User: The target is ubiquitin-fold modifier-conjugating enzyme 1.

Target sequence: MADEATRRVVSEIPVLKTNAGPRDRELWVQRLKEEYQSLIRYVENNKNADNDWFRLESNKEGTRSRVPQFSSYEFPRWFGKCWYIHDLLKYEFDIEFDIPITYPTTAPEIAVPELDGKTAKMYRGGKICLTDHFKPLWARNVPKFGLAHLMALGLGPWLAVEIPDLIQKGVIQHKEKCNESSH

Starting minibinder sequence: NELKDELNSYTKYLYNIMKFFADDKTAKIVDEYYNKVSDKSLSLEEKYEIHKKYSSKIIESEKDEEDKENLEFLLSRAKNKFKKLIRKAQ

Predicted structure:
Amino acid sequence: MADEATRRVVSEIPVLKTNAGPRDRELWVQRLKEEYQSLIRYVENNKNADNDWFRLESNKEGTRSRVPQFSSYEFPRWFGKCWYIHDLLKYEFDIEFDIPITYPTTAPEIAVPELDGKTAKMYRGGKICLTDHFKPLWARNVPKFGLAHLMALGLGPWLAVEIPDLIQKGVIQHKEKCNESSH
Amino acid sequence: NELKDELNSYTKYLYNIMKFFADDKTAKIVDEYYNKVSDKSLSLEEKYEIHKKYSSKIIESEKDEEDKENLEFLLSRAKNKFKKLIRKAQ
Repeated sequence: MADEATRRVVSEIPVLKTNAGPRDRELWVQRLKEEYQSLIRYVENNKNADNDWFRLESNKEGTRSRVPQFSSYEFPRWFGKCWYIHDLLKYEFDIEFDIPITYPTTAPEIAVPELDGKTAKMYRGGKICLTDHFKPLWARNVPKFGLAHLMALGLGPWLAVEIPDLIQKGVIQHKEKCNESSH
Repeated sequence: NELKDELNSYTKYLYNIMKFFADDKTAKIVDEYYNKVSDKSLSLEEKYEIHKKYSSKIIESEKDEEDKENLEFLLSRAKNKFKKLIRKAQ
């Protein structure tokens, strides 16, 4: 059962077309272009530049290899930052994940290492524990779901539940005050 | 200096993403852009002027219309980030 909030989020994110993982060479490059396009479009309609709530990067040296290999465009390690605003205070966390070999069939597992051990909704090593509904939802939508869906349907809801609790417990501190009062 | 650090982090992010969309010719222009805009001795305003100059060059160079549209979108969004940071510094 997909609730209305989930359907709304899904409708606002561009779907992906190319069914390709890290070992699919040129199709993987096409899939990566779709991933970045989807990520950018998903966060775009924010008038306030401080409202980008995540930013992802693949491994450095980016897009092209000068040395032939099994996969010239393999990008297995991703990392980034996410931000959560609570009571006009901005909290920042480093995030990371590996693209599984079976991607996009298998969704990546996001880690927030600096929160490791601070919440029960987390496996060892800081890998967040998503709801039981996430994996079936992901599976039903292969290959249309991508990294933007992982963020919007996985990490985003997890932050909204866990971060306020961690703040109340005094376990984490903000990075800066938010300058804009919300509309 | 905090604002310059934020801009430098943002332009590195922008650089890495643009390389996914740029063809070989355009990628060289993107490299030139990043080398110039990452110069720590430049003011925010000087970096913004580089951004405006190279935005036109990058967009005009890319021949694939879909990739051009994505590059244009990225560069336009970055323009707003530059303007916001410059305003904060005033």

All structures and outcomes here are computed predictions, with nothing measured.

In the first trial, should the binder mutations p.Ile17Met/p.Phe21Gln weaken binding?

Reply: No, predicted binding is about the same. In binder helix 1, Met17 keeps isoleucine's contact with target Tyr36 and adds Ile40. Binder Gln21 rests against target Gln37 and Ile40, whereas phenylalanine met Lys33 and Tyr36. These changes may offset each other. The starting design remains the running best.

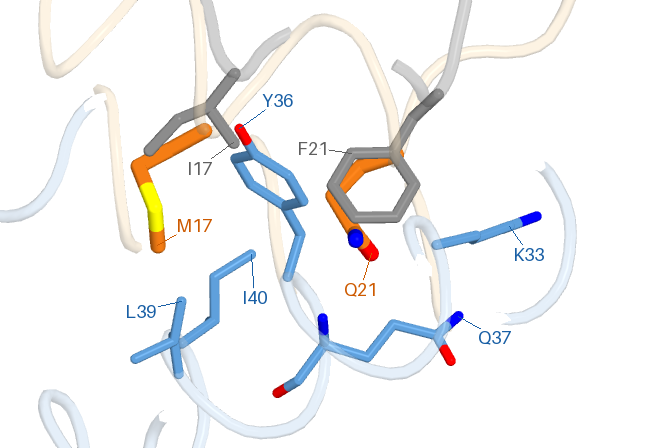
Mutations p.Ile17Met/p.Phe21Gln near target Lys33, Tyr36, Gln37 and Ile40, with old side chains gray, new ones orange and target residues blue. These views use one predicted model apiece and draw its polar contacts as dashes; some don't hold up in repeat predictions, and the text doesn't count them.

User: What's the likely effect of p.Tyr13Leu/p.Lys88Ser?

Reply: Likely a loss in binding. Binder Tyr13 lay against target Arg55, and binder Lys88, in helix 4, formed a salt bridge with target Asp50. The variant cannot be placed reliably, so its contacts are unknown and neither mutation can be singled out.

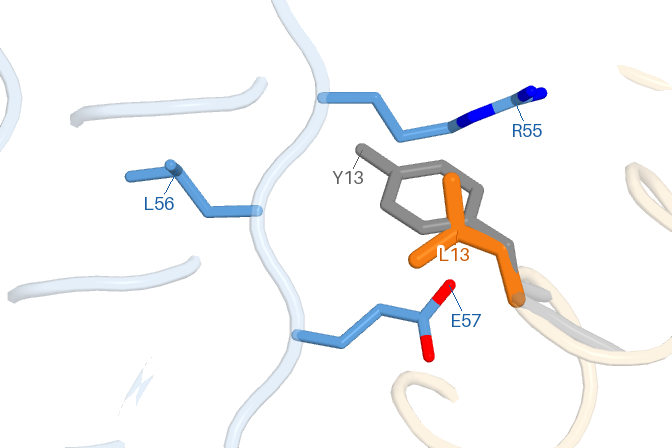
Mutation p.Tyr13Leu, overlaid on the earlier pose, near target Arg55, Leu56 and Glu57.

User: True or false: p.Phe73Ile changes binding very little.

Reply: False; predicted binding improves greatly. In binder helix 4, Ile73 meets target Ile40, Arg41 and Glu44 just as phenylalanine did, but the binder shifts and its Phe21 reaches target Gln37. The smaller, branched side chain may let the helices settle together better. This becomes the running best.

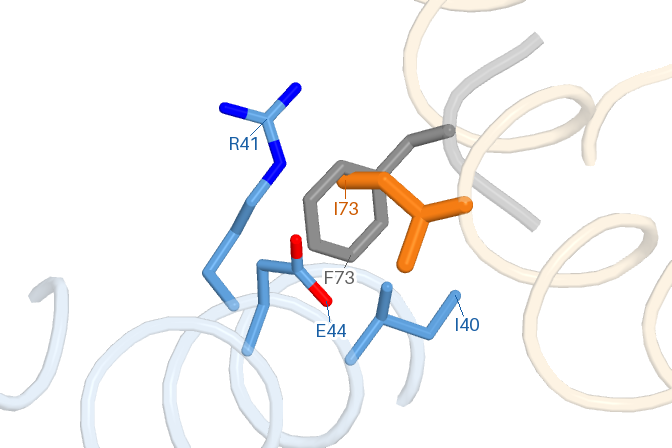
Mutation p.Phe73Ile beside target Ile40, Arg41 and Glu44.

User: Rate p.Tyr10His: helps, hurts, or neutral?

Reply: It hurts predicted binding. Tyr10, in binder helix 1, leans on target Arg55, while histidine only grazes Arg55 and Asp52. The smaller ring probably covers the arginine less well.

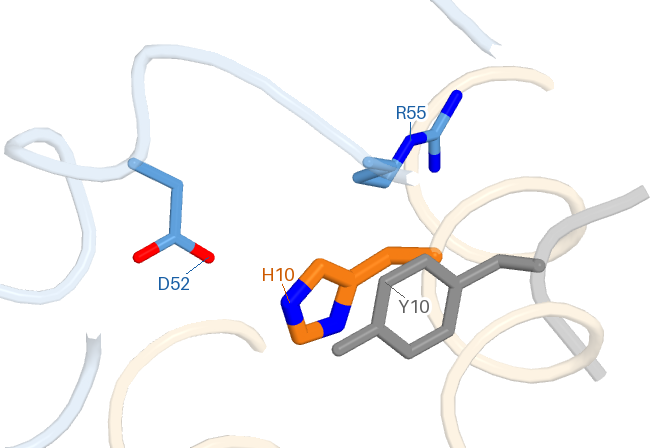
Mutation p.Tyr10His near target Asp52 and Arg55.

User: Should p.Glu66Ser/p.Arg77His bind worse than the running best?

Reply: Yes, it is predicted to be far worse. In binder helix 4, Ser66 loses glutamate's hydrogen bond to target Gln37. Binder His77 still meets target Val43, but trades arginine's salt bridges with Glu44 and Asp52 for packing and a hydrogen bond at Glu44. The binder also moves, and either mutation could be responsible.

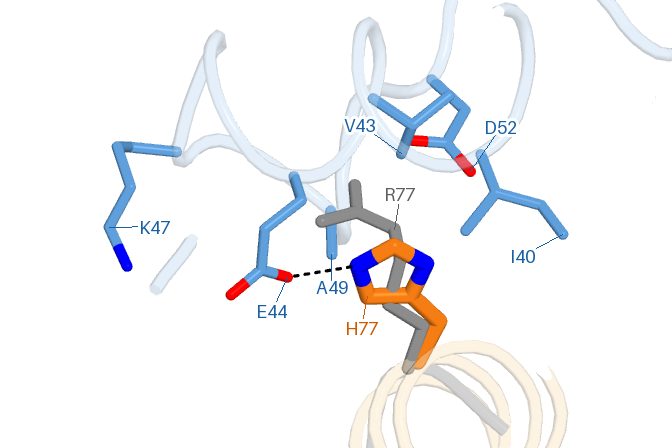
Mutation p.Arg77His near target Val43, Glu44 and Asp52.

User: What should I expect from p.Lys19Tyr/p.Phe20Trp?

Reply: A large predicted gain in binding. In binder helix 1, Lys19 had no stable partner, whereas tyrosine lies against target Arg64 and Arg66 and hydrogen-bonds to Arg64. Binder Trp20 keeps phenylalanine's contacts with target Leu32, Lys33 and Tyr36 and adds Val29, Ser65 and Arg66. Together the rings plausibly bury more surface, and both carry forward.

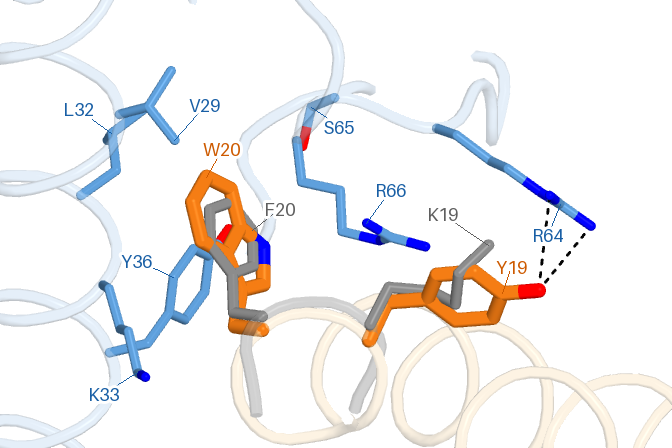
Mutations p.Lys19Tyr/p.Phe20Trp among target Val29, Leu32, Lys33, Tyr36, Arg64 and Arg66.

User: True or false: p.Trp20Leu/p.Glu66Asp makes little difference.

Reply: False; modelled binding deteriorates sharply. Binder Leu20 keeps target Lys33 and Tyr36 and finds Phe70, but gives up Val29, Leu32, Ser65 and Arg66. The shorter binder Asp66 loses the hydrogen bond to target Gln37. The binder shifts, and its Tyr19 leaves target Arg64. Reduced reach at either position could explain the loss.

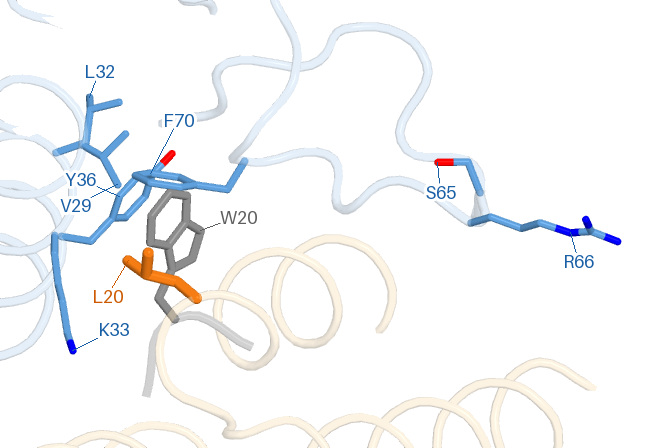
Mutation p.Trp20Leu among target Val29, Leu32, Lys33, Tyr36 and Phe70.

User: Does p.Ser9Thr/p.Leu74Glu help, hurt, or do neither?

Reply: It hurts badly in the prediction. Binder Ser9, in helix 1, only brushed target Arg55, while binder Leu74, in helix 4, sat against target Ile40. A charge beside that hydrophobic side chain is the likelier problem, but the mutations come together and the variant has no dependable placement.

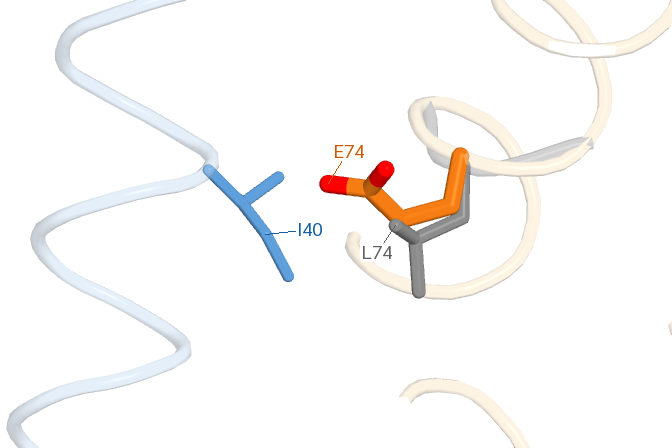
Mutation p.Leu74Glu, overlaid on the earlier pose, beside target Ile40.

User: Should p.Phe21Val/p.Arg77Glu weaken binding?

Reply: Yes, predicted binding is much weaker. Binder Phe21 covered target Lys33, Tyr36, Gln37 and Ile40; valine offers only a backbone hydrogen bond to Lys33. Binder Glu77 pairs with target Lys47 and Arg55 instead of Glu44 and Asp52, and the binder repositions. The new salt bridges apparently cannot make up for what is lost.

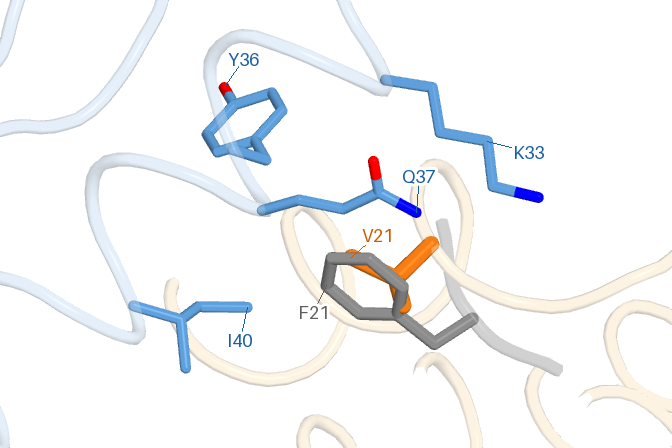
Mutation p.Phe21Val near target Lys33, Tyr36, Gln37 and Ile40.

User: What's the likely effect of p.Ile73Phe?

Reply: Likely a loss in binding. The restored phenylalanine touches target Ile40 and Glu44 but misses Arg41, and binder Arg77 loses its salt bridge to target Glu44. This again suggests that the bulkier ring fits less well.

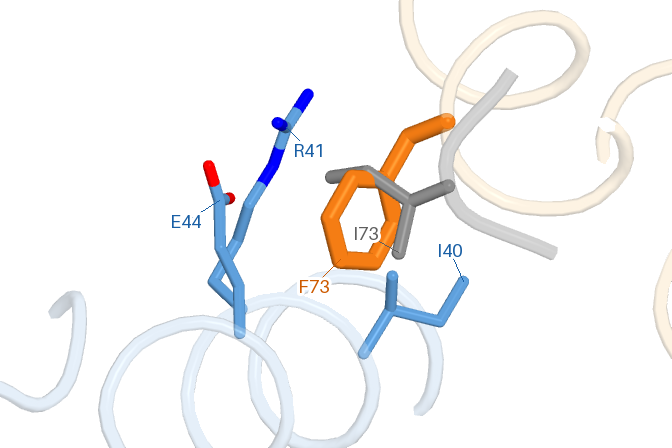
Mutation p.Ile73Phe beside target Ile40, Arg41 and Glu44.

User: True or false: p.Tyr19Phe changes binding very little.

Reply: True, as predicted here. Binder Phe19 stays against target Arg66 but loses tyrosine's hydrogen bond and packing with Arg64. The hydroxyl therefore seems dispensable, though the running best keeps Tyr19.

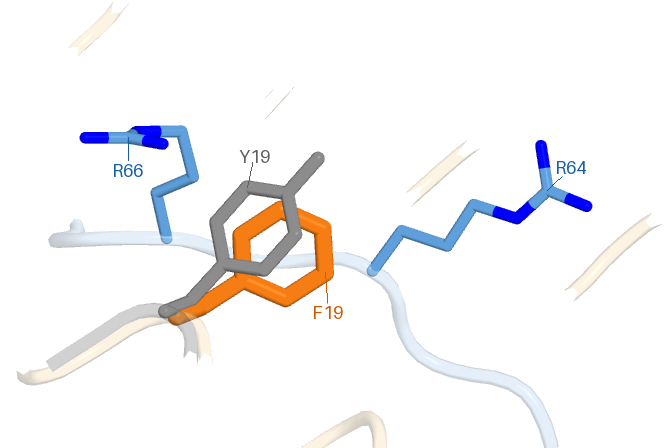
Mutation p.Tyr19Phe near target Arg64 and Arg66.

User: Rate p.Tyr13Met: helps, hurts, or neutral?

Reply: It hurts predicted binding severely. Both side chains lie against Arg55 and Glu57 on a target strand, so the contacts don't explain it. A flat, rigid ring may suit that surface better than a flexible chain.

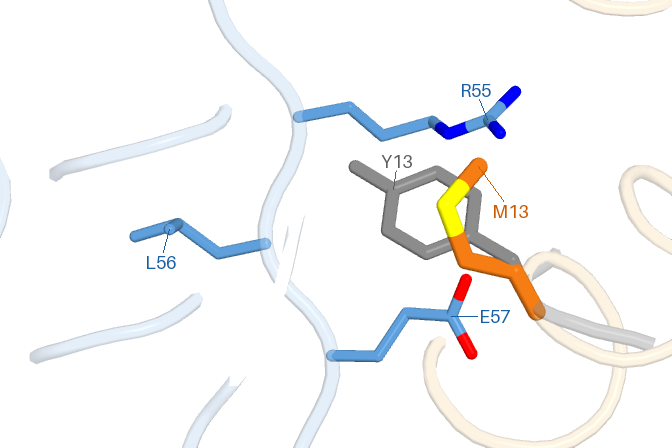
Mutation p.Tyr13Met beside target Arg55, Leu56 and Glu57.

User: Should p.Arg77Trp bind worse than the running best?

Reply: No, it is expected to bind better. Binder Trp77 gives up the salt bridges to target Glu44 and Asp52, but keeps Val43, adds packing against Ile40 and Glu44, and hydrogen-bonds to Glu44. Covering this partly hydrophobic patch seems to outweigh the charge pairs. The mutation joins the running best.

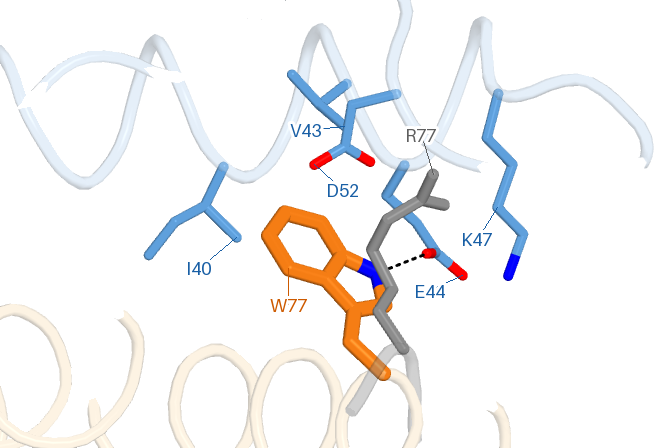
Mutation p.Arg77Trp near target Ile40, Val43, Glu44 and Asp52.

User: What is p.Tyr15Ile/p.Phe21Met likely to do?

Reply: A large loss in binding is predicted. In binder helix 1, Tyr15 had no lasting contact, and isoleucine just skims target Arg64. Binder Met21 retains target Ile40 but loses Lys33, Tyr36 and Gln37, while binder Glu66 and Asn70 lose their hydrogen bonds to Gln37. Removing the Phe21 ring is a plausible cause, though it isn't isolated.

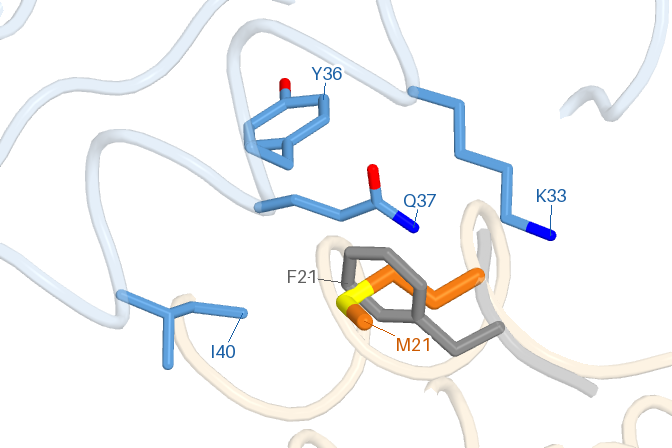
Mutation p.Phe21Met near target Lys33, Tyr36, Gln37 and Ile40.

User: True or false: p.Glu69Arg has little effect.

Reply: True; computed binding holds about level. In binder helix 4, Arg69 loses glutamate's salt bridge to target Arg41. Binder Glu66 leaves target Gln37 to pair with Arg41 instead, which may compensate. Glu69 stays.

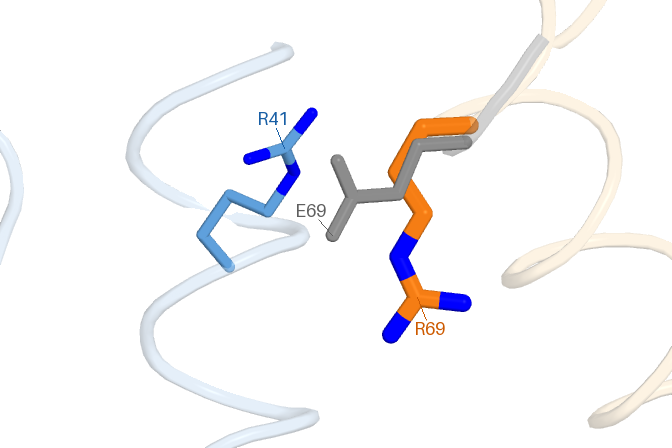
Mutation p.Glu69Arg beside target Arg41.

User: Is p.Asn80Leu helpful, harmful, or neutral?

Reply: Neutral in the prediction. Asn80, in binder helix 4, hardly reaches target Lys47, and leucine finds no consistent partner, so there seems little to gain or lose. The running best is unchanged.

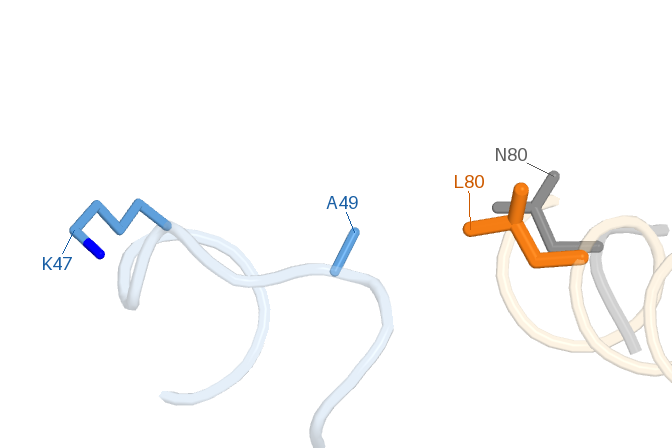
Mutation p.Asn80Leu near target Lys47 and Ala49.

User: Should p.Ser9Gln weaken binding?

Reply: No, expected binding is about the same. Neither side chain at this helix 1 position engages the target steadily, and the binder keeps Ser9.

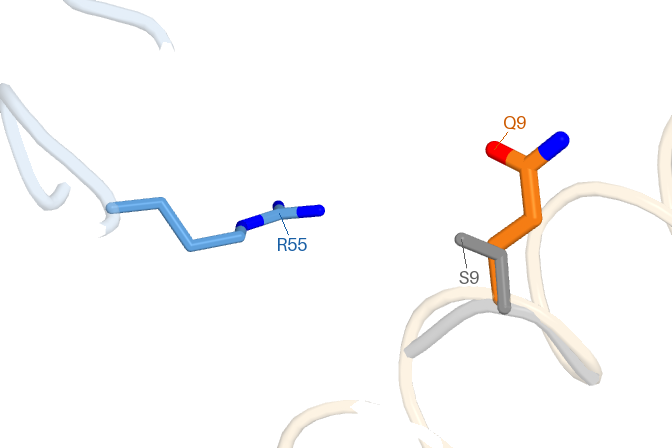
Mutation p.Ser9Gln near target Arg55.

User: What's the likely effect of p.Tyr10Arg/p.Ala22Thr?

Reply: Likely a large loss in binding. Binder Tyr10 now only grazes target Asp52 and Arg55; arginine forms a salt bridge with Asp52 but brings its positive charge close to Arg55. In a binder loop, Thr22 keeps alanine's backbone hydrogen bond to target Arg66. Repulsion may contribute, though a cost from threonine can't be excluded.

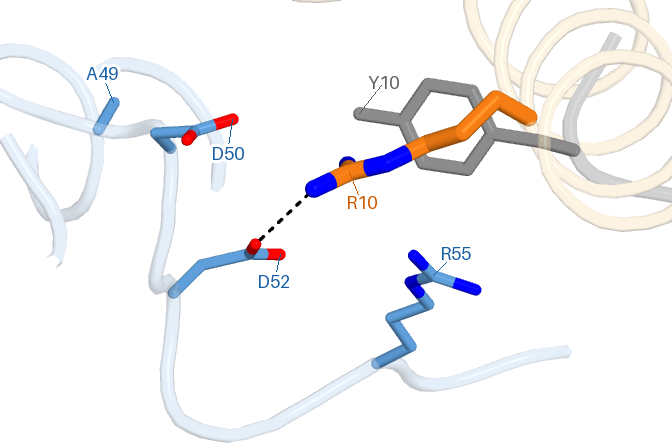
Mutation p.Tyr10Arg near target Asp50, Asp52 and Arg55.

User: Which design is best overall?

Reply: The one carrying p.Lys19Tyr/p.Phe20Trp/p.Phe73Ile/p.Arg77Trp. It is predicted to bind far better than the start, with a confidently modelled interface.

Final sequence: NELKDELNSYTKYLYNIMYWFADDKTAKIVDEYYNKVSDKSLSLEEKYEIHKKYSSKIIESEKDEEDKENLEILLSWAKNKFKKLIRKAQ

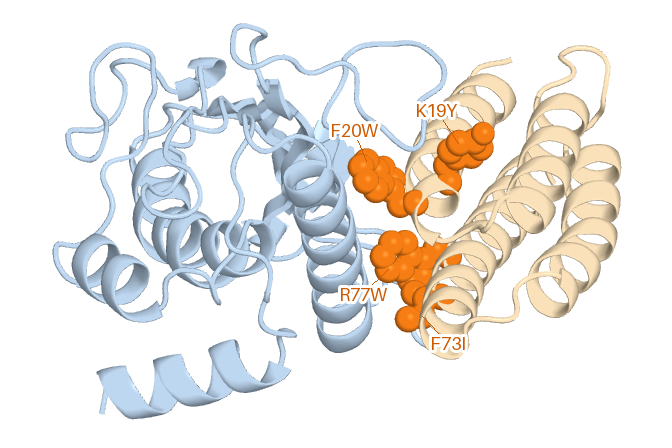
The final complex, with the target pale blue, the binder pale orange and side chains that differ from the start as orange spheres.

User: What does this target want from a binder?

Reply: The predictions favor broad packing along the target helix from Val29 to Glu44. On binder helix 1, that means a large aromatic at 20 and probably phenylalanine at 21, although glutamine is tolerated there alongside Met17. They also favor binder Tyr13 against target Arg55 and Glu57, and accept either tyrosine or phenylalanine at 19 against target Arg66.

On binder helix 4, they favor compact isoleucine at 73, hydrophobic leucine at 74 and tryptophan at 77, together covering the area around target Ile40. Polar binder residues Glu66, Asp67, Glu69 and Asn70 complement target Lys33, Gln37 and Arg41, though position 69 tolerates a charge reversal.

The predictions argue against phenylalanine at binder position 73 and against replacing Tyr10 or Tyr13. Less certainly, because the evidence comes from paired mutations, they discourage shrinking Trp20, valine or methionine at 21, a negative charge at 74, and histidine or glutamate at 77.